The target was a DUF1857 family protein from Myxococcota.

Target sequence: MSVWFEGEGDIACSLQRVKDELRSPGAFYVGVIAEMPGLSRVELIDEGADFVILETNEGTMRRTNISVQVEPERVVVELDEVYEAGSKVTAKTHFLDEFTATEAGVRHRTALSGVEAKGFLGFLYRNLASKNIGNAFLAAYRKHLETA

Starting minibinder sequence: MSKKEELIEELLELFAEILEVLETLIAYKEDNGIDTDEAKYYFREILDLYRTIKNNGLAFSEEELEDLAGIYRAIVAFVRISTKNSDWYKKYRR

Backbone model:
């Protein structure tokens, strides 16, 4: 499936901080998703070895098939997200996030792909193709990881 | 004001915001020679919803209005993020 967004940025944190955060994926994603524009009341509902379920003011975010590959200077995380807002709005997205150690911190690269949404939301994804959504995710990770 | 009336007012605001975005998108597509049929289809659909809620919103149950509000809150949140500080949106909105 084609990539909808690719982007990167620098985070002033250690790669070890990223590794530590990923030991508690539920708390990690609550912290990250709470930094997304327009989202409030982000709560952890459930989690397991490879999934996290969050509730937000908009609906339910199910992050599944979480795969973490850890190397000495690099961490790669992949996951599938299904976001359900209201009874009929569903969006599916595949996320890839790579964190690479640098002299000053971490280089974060993100890719959003396989976007599936039907009807009006699907039309909006296709026609409002926007760096803003991807950049919001980059900023959310940075804000969370840079907060002590 | 009743809960129904609050939901109706909210829905009309959400629809109005979506209609403005669709109108702007259509203007952008026209100026760039891009097909507008699908955008116009959704403009009409949202306009029809706006008119239905404006004229007969009280005929809906509170549960139906809550469900619609949830849907369109999520859509407007997506739209707001997507169009924030967007050069094409600023250009064609006016």
């Amino acid at each position: 499936m084609s990539v909808w967004f690719e982007g990167e940025g620098d985070i002033a944190c250690s790669l070890q901080r990223v590794k530590d955060e990923l030991r508690s994926p539920g708390a990690f994603y609550v912290g990250v998703i709470a930094e997304m524009p327009g989202l409030s009341r982000v709560e952890l509902i459930d989690e397991g070895a490879d999934f996290v379920i969050l509730e937000t003011n908009e609906g339910t975010m199910r992050r599944t098939n979480i795969s973490v590959q850890v190397e000495p200077e690099r961490v790669v995380v992949e996951l599938d997200e299904v976001y359900e807002a209201g009874s009929k709005v569903t969006a599916k997205t595949h996320f890839l996030d790579e964190f690479t150690a640098t002299e000053a911190g971490v280089r974060h690269r993100t890719a959003l792909s396989g976007v599936e949404a039907k009807g009006f939301l699907g039309f909006l994804y296709r026609n409002l193709a926007s760096k803003n959504i991807g950049n919001a995710f980059l900023a959310a990770y940075r804000k969370h990881l840079e907060t002590a | 004001m009743s809960k129904k009336e609050e939901l109706i007012e909210e829905l009309l605001e959400l629809f109005a915001e979506i209609l403005e975005v669709l109108e702007t998108l259509i203007a952008y597509k026209e100026d760039n020679g891009i097909d507008t049929d699908e955008a116009k289809y959704y403009f009409r659909e949202i306009l029809d919803l706006y008119r239905t809620i404006k004229n007969n919103g009280l005929a809906f149950s509170e549960e139906e209005l809550e469900d619609l509000a949830g849907i369109y809150r999520a859509i407007v949140a997506f739209v707001r993020i997507s169009t924030k500080n967007s050069d094409w949106y600023k250009k064609y909105r006016r």

All structures and binding effects here are computed estimates that only experiments could confirm.

Round 1 made the edit V21I in the binder's first helix, where Val21 grazed the target's Leu128. The variant scored level with the baseline and was set aside. Ile21 made no steady target contact, so its extra carbon apparently added nothing at this edge of the interface.

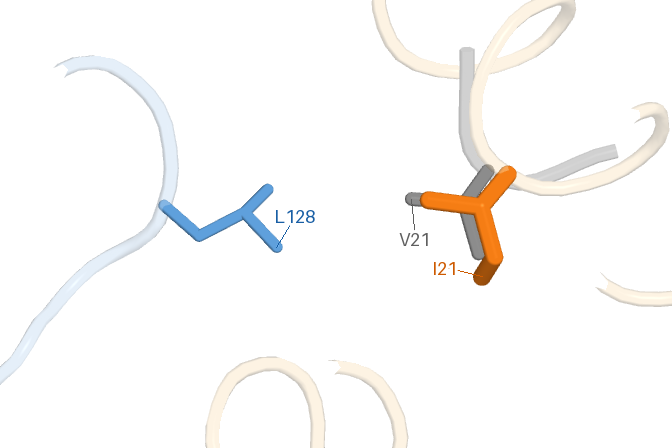
V21I beside the target's Leu128, with the old side chain gray, the new one orange and target residues blue. Here and below, any dashes link polar atoms that lie close in one sampled model; some don't hold up in repeat predictions, and the text doesn't count them.

Round 2 tried I71N in the third helix, replacing an isoleucine that rested against the target's Lys88 and Val89. It scored above the baseline and took its place. Asn71 kept those contacts, reached the target's Gly86, and hydrogen-bonded to the backbone at Ala85, Lys88 and Val89. A loop with exposed backbone groups probably suits a small amide, which can pair with them, better than a hydrocarbon side chain.

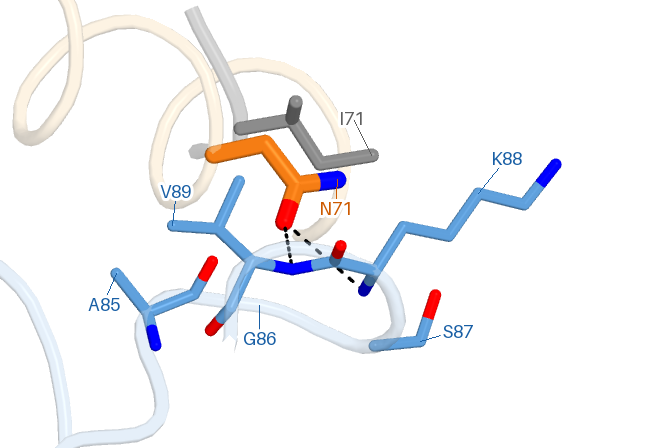
I71N with target residues Ala85 to Val89.

Round 3 combined F78K, I81F and S82N. In the starting design, the binder's Phe78 lay against the target's Leu124, Tyr125, Leu128 and Ile133, while Ile81 met Pro37, Asn132 and Ile133. Ser82 touched the target's Leu128. The combination scored far below the baseline. No reliable binding arrangement was predicted, leaving no new contacts to read. Burying a charged lysine among hydrophobic residues is a plausible cause, but the edits were not separated.

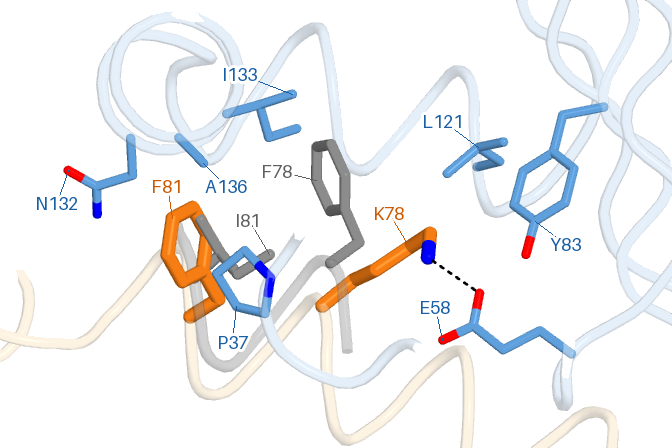
I81F and F78K with target residues including Pro37, Tyr83, Leu121 and Ile133.

L22F, L25F and A39V went in together in round 4. All three original residues touched the target's Phe123, and Leu22 also met Phe120. This design scored below the baseline. Phe22 added the target's Leu124, Phe25 shifted from Phe123 to Asn127 and Leu128, and Val39 stayed on Phe123. The binder's Ile18 lost the target's Phe120. Enlarging all three side chains may have crowded a snug patch, though no single edit could be blamed.

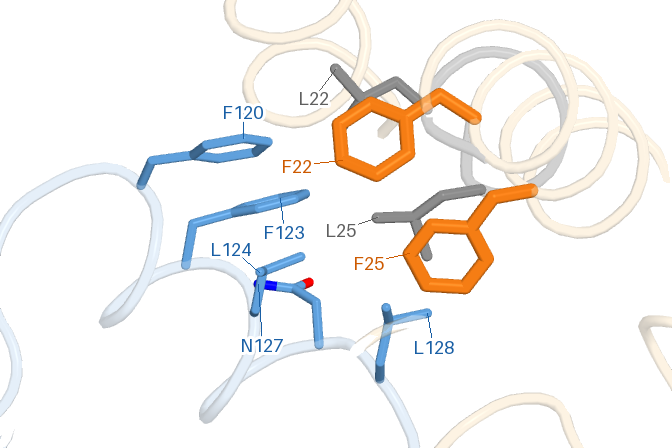
L22F and L25F with the target's Phe120, Phe123, Leu124, Asn127 and Leu128.

Round 5 brought E38L, A74S and I81V. The binder's Glu38 had leaned on the target's Phe123 and formed a salt bridge with Arg126, Ala74 had touched Glu58, and Ile81 had sat against Pro37, Asn132 and Ile133. The result scored below the baseline. Leu38 retained Phe123 but could not form the salt bridge, Ser74 had no steady contact, and Val81 kept its predecessor's partners. The missing charge pair may have mattered, but so may either of the other edits.

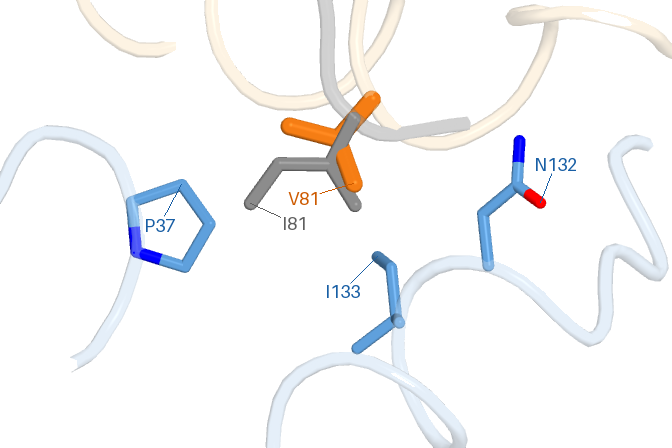
I81V with the target's Pro37, Asn132 and Ile133.

In round 6 the edit was S82M, at a third-helix serine that touched the target's Leu128. It scored below the baseline, and serine stayed. Met82 spread across the target's Leu124, Tyr125, Leu128 and Ile133, with a backbone hydrogen bond involving Asn132. These seemingly suitable contacts did not explain the drop.

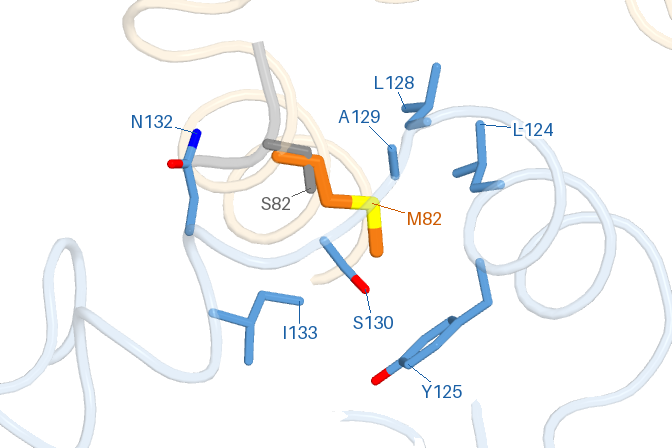
S82M with target residues including Leu124, Tyr125, Leu128 and Ile133.

Round 7 tested K84Y in the loop after the third helix, where Lys84 made a backbone hydrogen bond with the target's Asn132. Scoring on a par with the baseline, the edit was not kept. Tyr84 preserved the bond and found no new partner, suggesting that the side chain mattered little here.

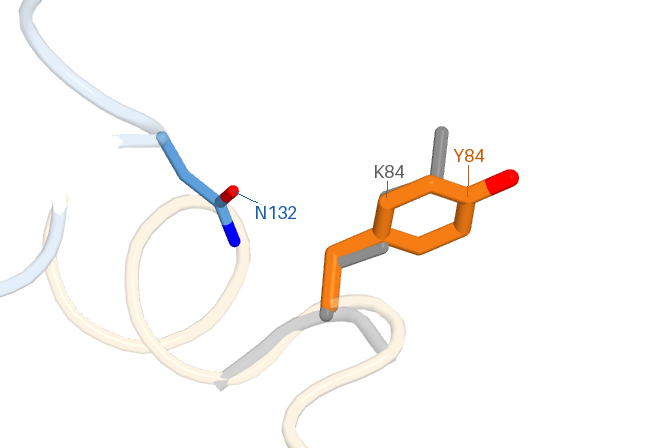
K84Y beside the target's Asn132.

Round 8 introduced D67T. The binder's Asp67 lay against the target's Gly86 and Ser87, hydrogen-bonding to both the side chain and backbone of the serine. The variant scored below the baseline. Thr67 held no steady contact, and the binder's nearby Asn71 lost its touch on Gly86 and its bond to Val89. Threonine probably lacked the reach and the paired acceptor oxygens with which aspartate held this target loop.

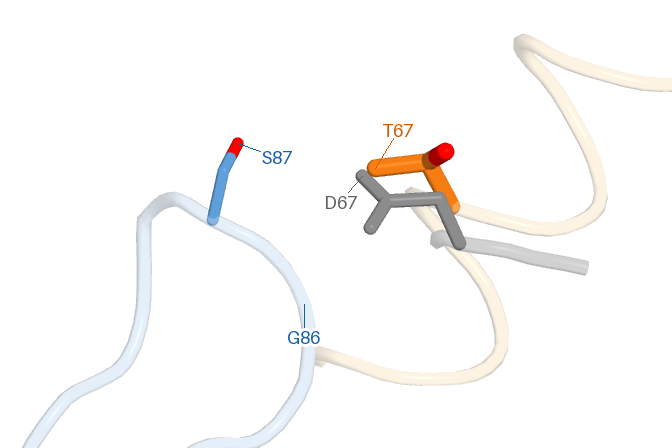
D67T with the target's Gly86 and Ser87.

The edit in round 9 was A77W, at a third-helix alanine that only brushed the target's Glu58. This scored above the baseline and was carried forward. Trp77 settled against the target's Gly38, Leu39 and Glu58 and hydrogen-bonded to the backbone of Pro37. The indole seemed to cover surface that alanine could not reach, while its ring NH offered a donor for a loop carbonyl.

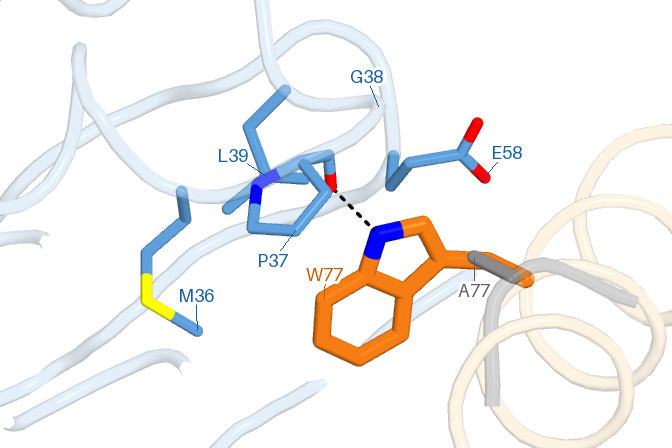
A77W with the target's Met36, Pro37, Gly38, Leu39 and Glu58.

Round 10 applied S82M to the baseline containing Trp77, in which Ser82 touched the target's Leu128 and made a backbone hydrogen bond with Ser130. The design scored above the baseline and replaced it. Met82 made the same contacts as in round 6, but the binder's Trp77 and Phe78 now both gained the target's Tyr83. Only A77W distinguished the two backgrounds, so methionine's value evidently depended on it, perhaps because the tryptophan changed how the helix was seated.

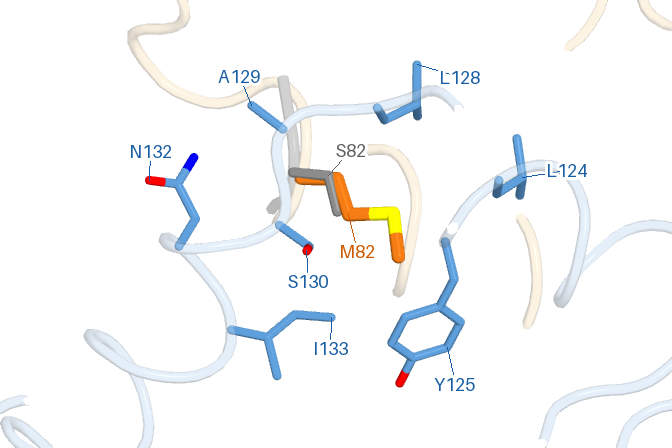
S82M in the Trp77 background, with target residues including Leu124, Tyr125, Leu128 and Ile133.

Round 11 made Y42I in the second helix, where Tyr42 lay against the target's Phe120 and Phe123. It scored far below the baseline. Ile42 still touched both rings, but the binder's Leu22 lost Phe120, and its more distant Asp67 and Trp77 lost packing against Ser87 and Tyr83, respectively. A broad aromatic face probably fitted the target's phenylalanines in a way that a short, branched side chain could not.

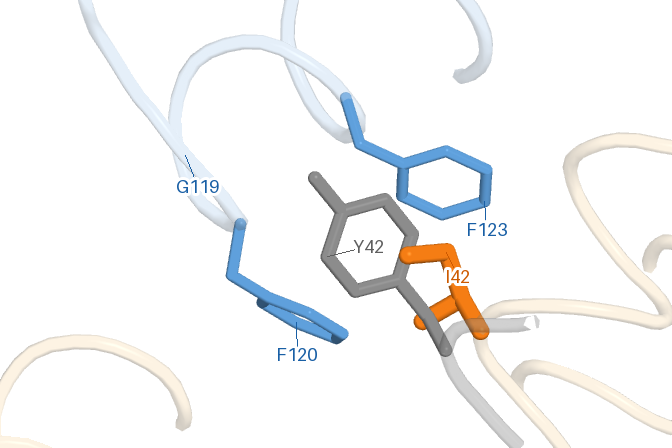
Y42I with the target's Gly119, Phe120 and Phe123.

Round 12 grouped I34K, A69V and G70A. Neither Ile34, in a binder loop, nor Ala69, in the third helix, had steady target contact, and Gly70 merely skimmed the target's Ala85 and Gly86. The trio scored above the baseline, and all were kept. The new residues touched the target no more than the old. Elsewhere, the binder's Arg73 gained a salt bridge to the target's Glu58, Val21 met Leu128, and Leu25 met Asn127. The benefit was probably indirect: alanine might have steadied the helix, or lysine might have suited an exposed loop, but no edit was tested alone.

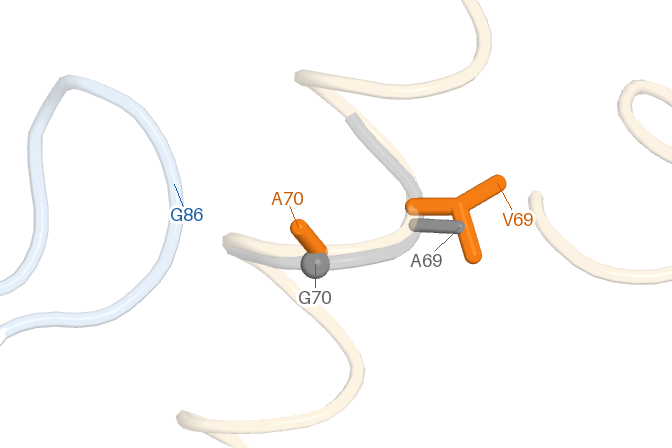
G70A and A69V near the target's Gly86.

V21T followed in round 13, with the binder's Val21 now resting on the target's Leu128. Its score was much the same as the baseline's, so valine remained. Thr21 only grazed Leu128. Like round 1, this suggested that the contact contributed little.

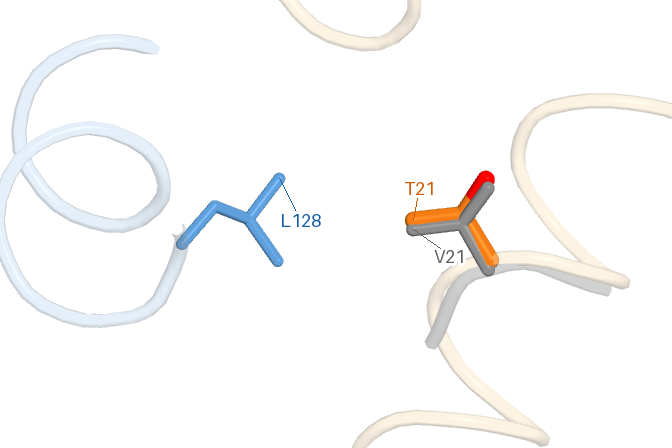
V21T beside the target's Leu128.

Round 14 tried L25E, at a first-helix leucine in contact with the target's Phe123, Asn127 and Leu128. The edit scored below the baseline. Glu25 lost Leu128 and barely reached the other two. A carboxylate was probably a poor match for this largely nonpolar surface, where it found no charged partner.

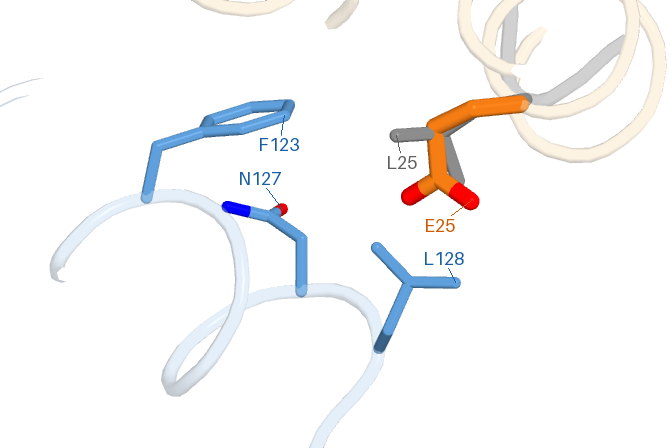
L25E with the target's Phe123, Asn127 and Leu128.

In round 15, I18V shortened a first-helix side chain that touched the target's Phe120. The variant scored neither clearly above nor below the baseline and was not adopted. Val18 still reached Phe120, so the smaller hydrophobic residue seemed sufficient.

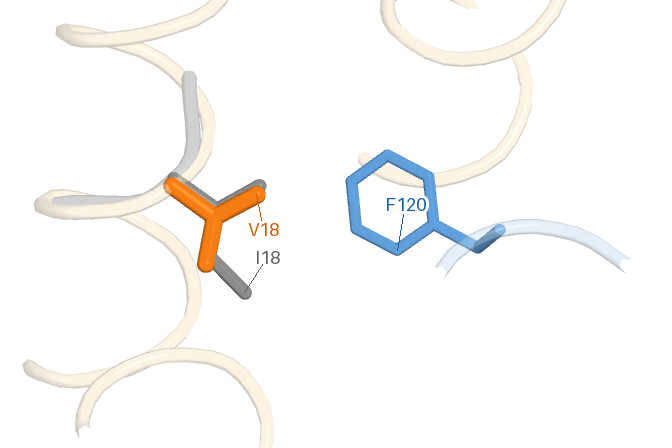
I18V beside the target's Phe120.

Round 16 tested M82Y. The binder's Met82 lay among the target's Leu124, Leu128, Ala129, Ser130 and Ile133, with a main-chain hydrogen bond to Ala129. This one scored far below the baseline. Tyr82 packed only against Leu128 and Ala129, and its backbone bond involved Asn132 instead. The binder's Val21 and Leu25 also lost Leu128 and Asn127, respectively. The rigid ring probably could not enter the space that methionine had bent into.

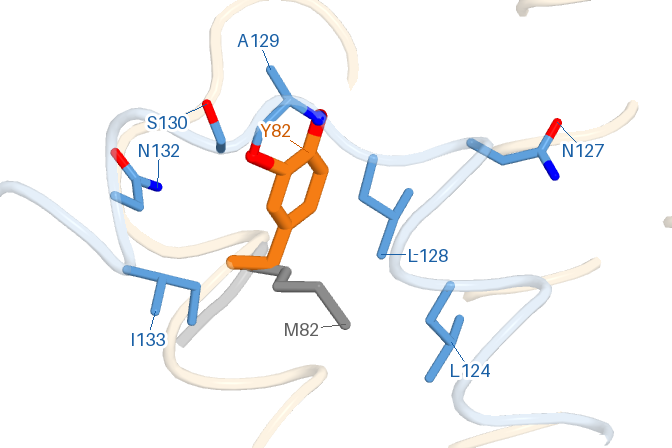
M82Y with target residues including Leu124, Leu128, Ala129 and Ile133.

Round 17 made A39L, at a second-helix alanine facing the target's Phe123. The design scored below the baseline. Leu39 touched the same ring, but the binder's Leu25 lost Phe123 and Asn127, and Val21 lost Leu128. The added bulk may have pushed the first helix off the target, consistent with the crowding suspected when valine occupied this position in round 4.

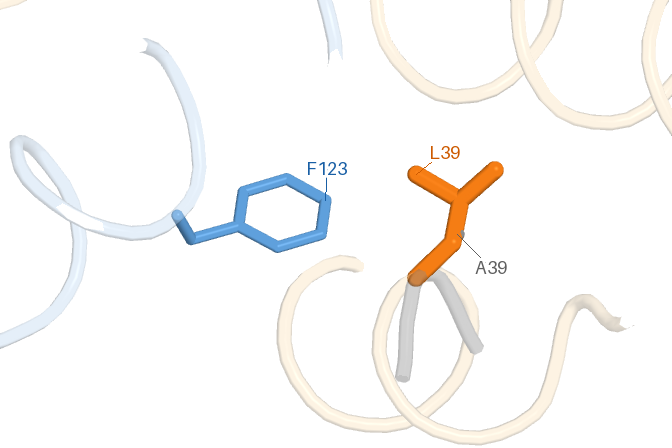
A39L beside the target's Phe123.

Round 18 tried L22M, where the binder's Leu22 sat against the target's Phe120 and Phe123. It scored about even with the baseline, and leucine was retained. Met22 kept both contacts, as might be expected of a flexible hydrophobic residue of similar size.

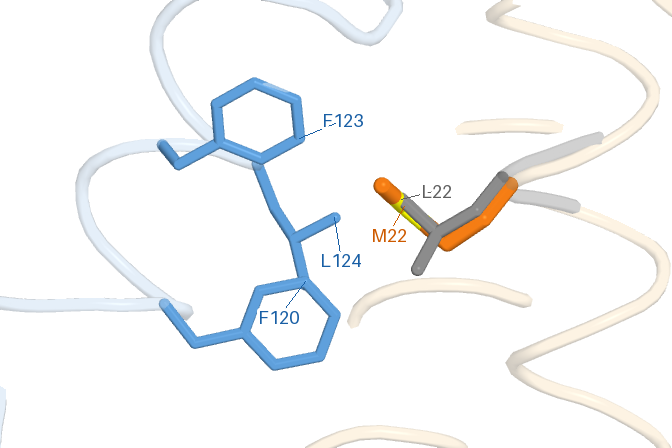
L22M with the target's Phe120, Phe123 and Leu124.

The best design was the baseline set in round 12, carrying I34K, A69V, G70A, I71N, A77W and S82M. It scored far above the starting design, with a confidently predicted interface.

Final sequence: MSKKEELIEELLELFAEILEVLETLIAYKEDNGKDTDEAKYYFREILDLYRTIKNNGLAFSEEELEDLVANYRAIVWFVRIMTKNSDWYKKYRR

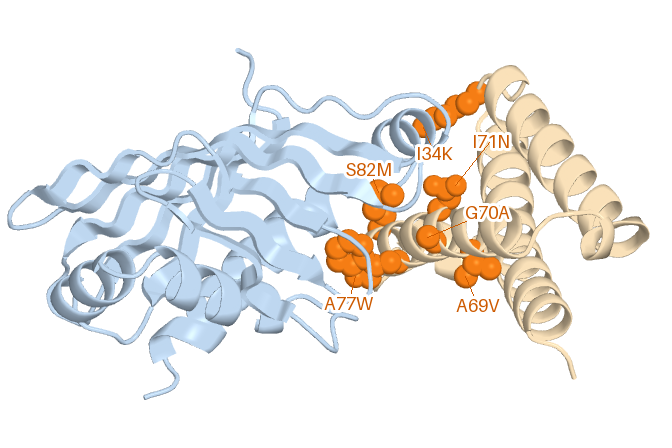
The whole final complex, with the target pale blue, the binder pale orange and side chains that differ from the start as orange spheres.

The predictions favored a close hydrophobic fit around the target's Phe120 and Phe123: an aromatic residue at binder position 42, leucine at 25, a small alanine at 39, and moderately sized nonpolar residues at 18 and 22. On the third helix, they favored tryptophan at 77, reaching the target's Pro37, Leu39 and Glu58, and, with that tryptophan present, flexible methionine at 82 against Leu124, Leu128 and Ile133. The binder's Phe78 and Ile81 completed this patch, though they were only edited in groups.

The target's loop around Ser87 called for hydrogen-bonding partners, supplied by the binder's Asp67 and Asn71. Salt bridges from the binder's Glu38 and Arg73 to the target's Arg126 and Glu58 were also modelled, but their individual worth was not established. Binder positions 21 and 84 tolerated the edits tried. The predictions argued against a negative charge at 25, added bulk at 39, a rigid ring at 82, and giving up the aromatic ring at 42 or the aspartate at 67.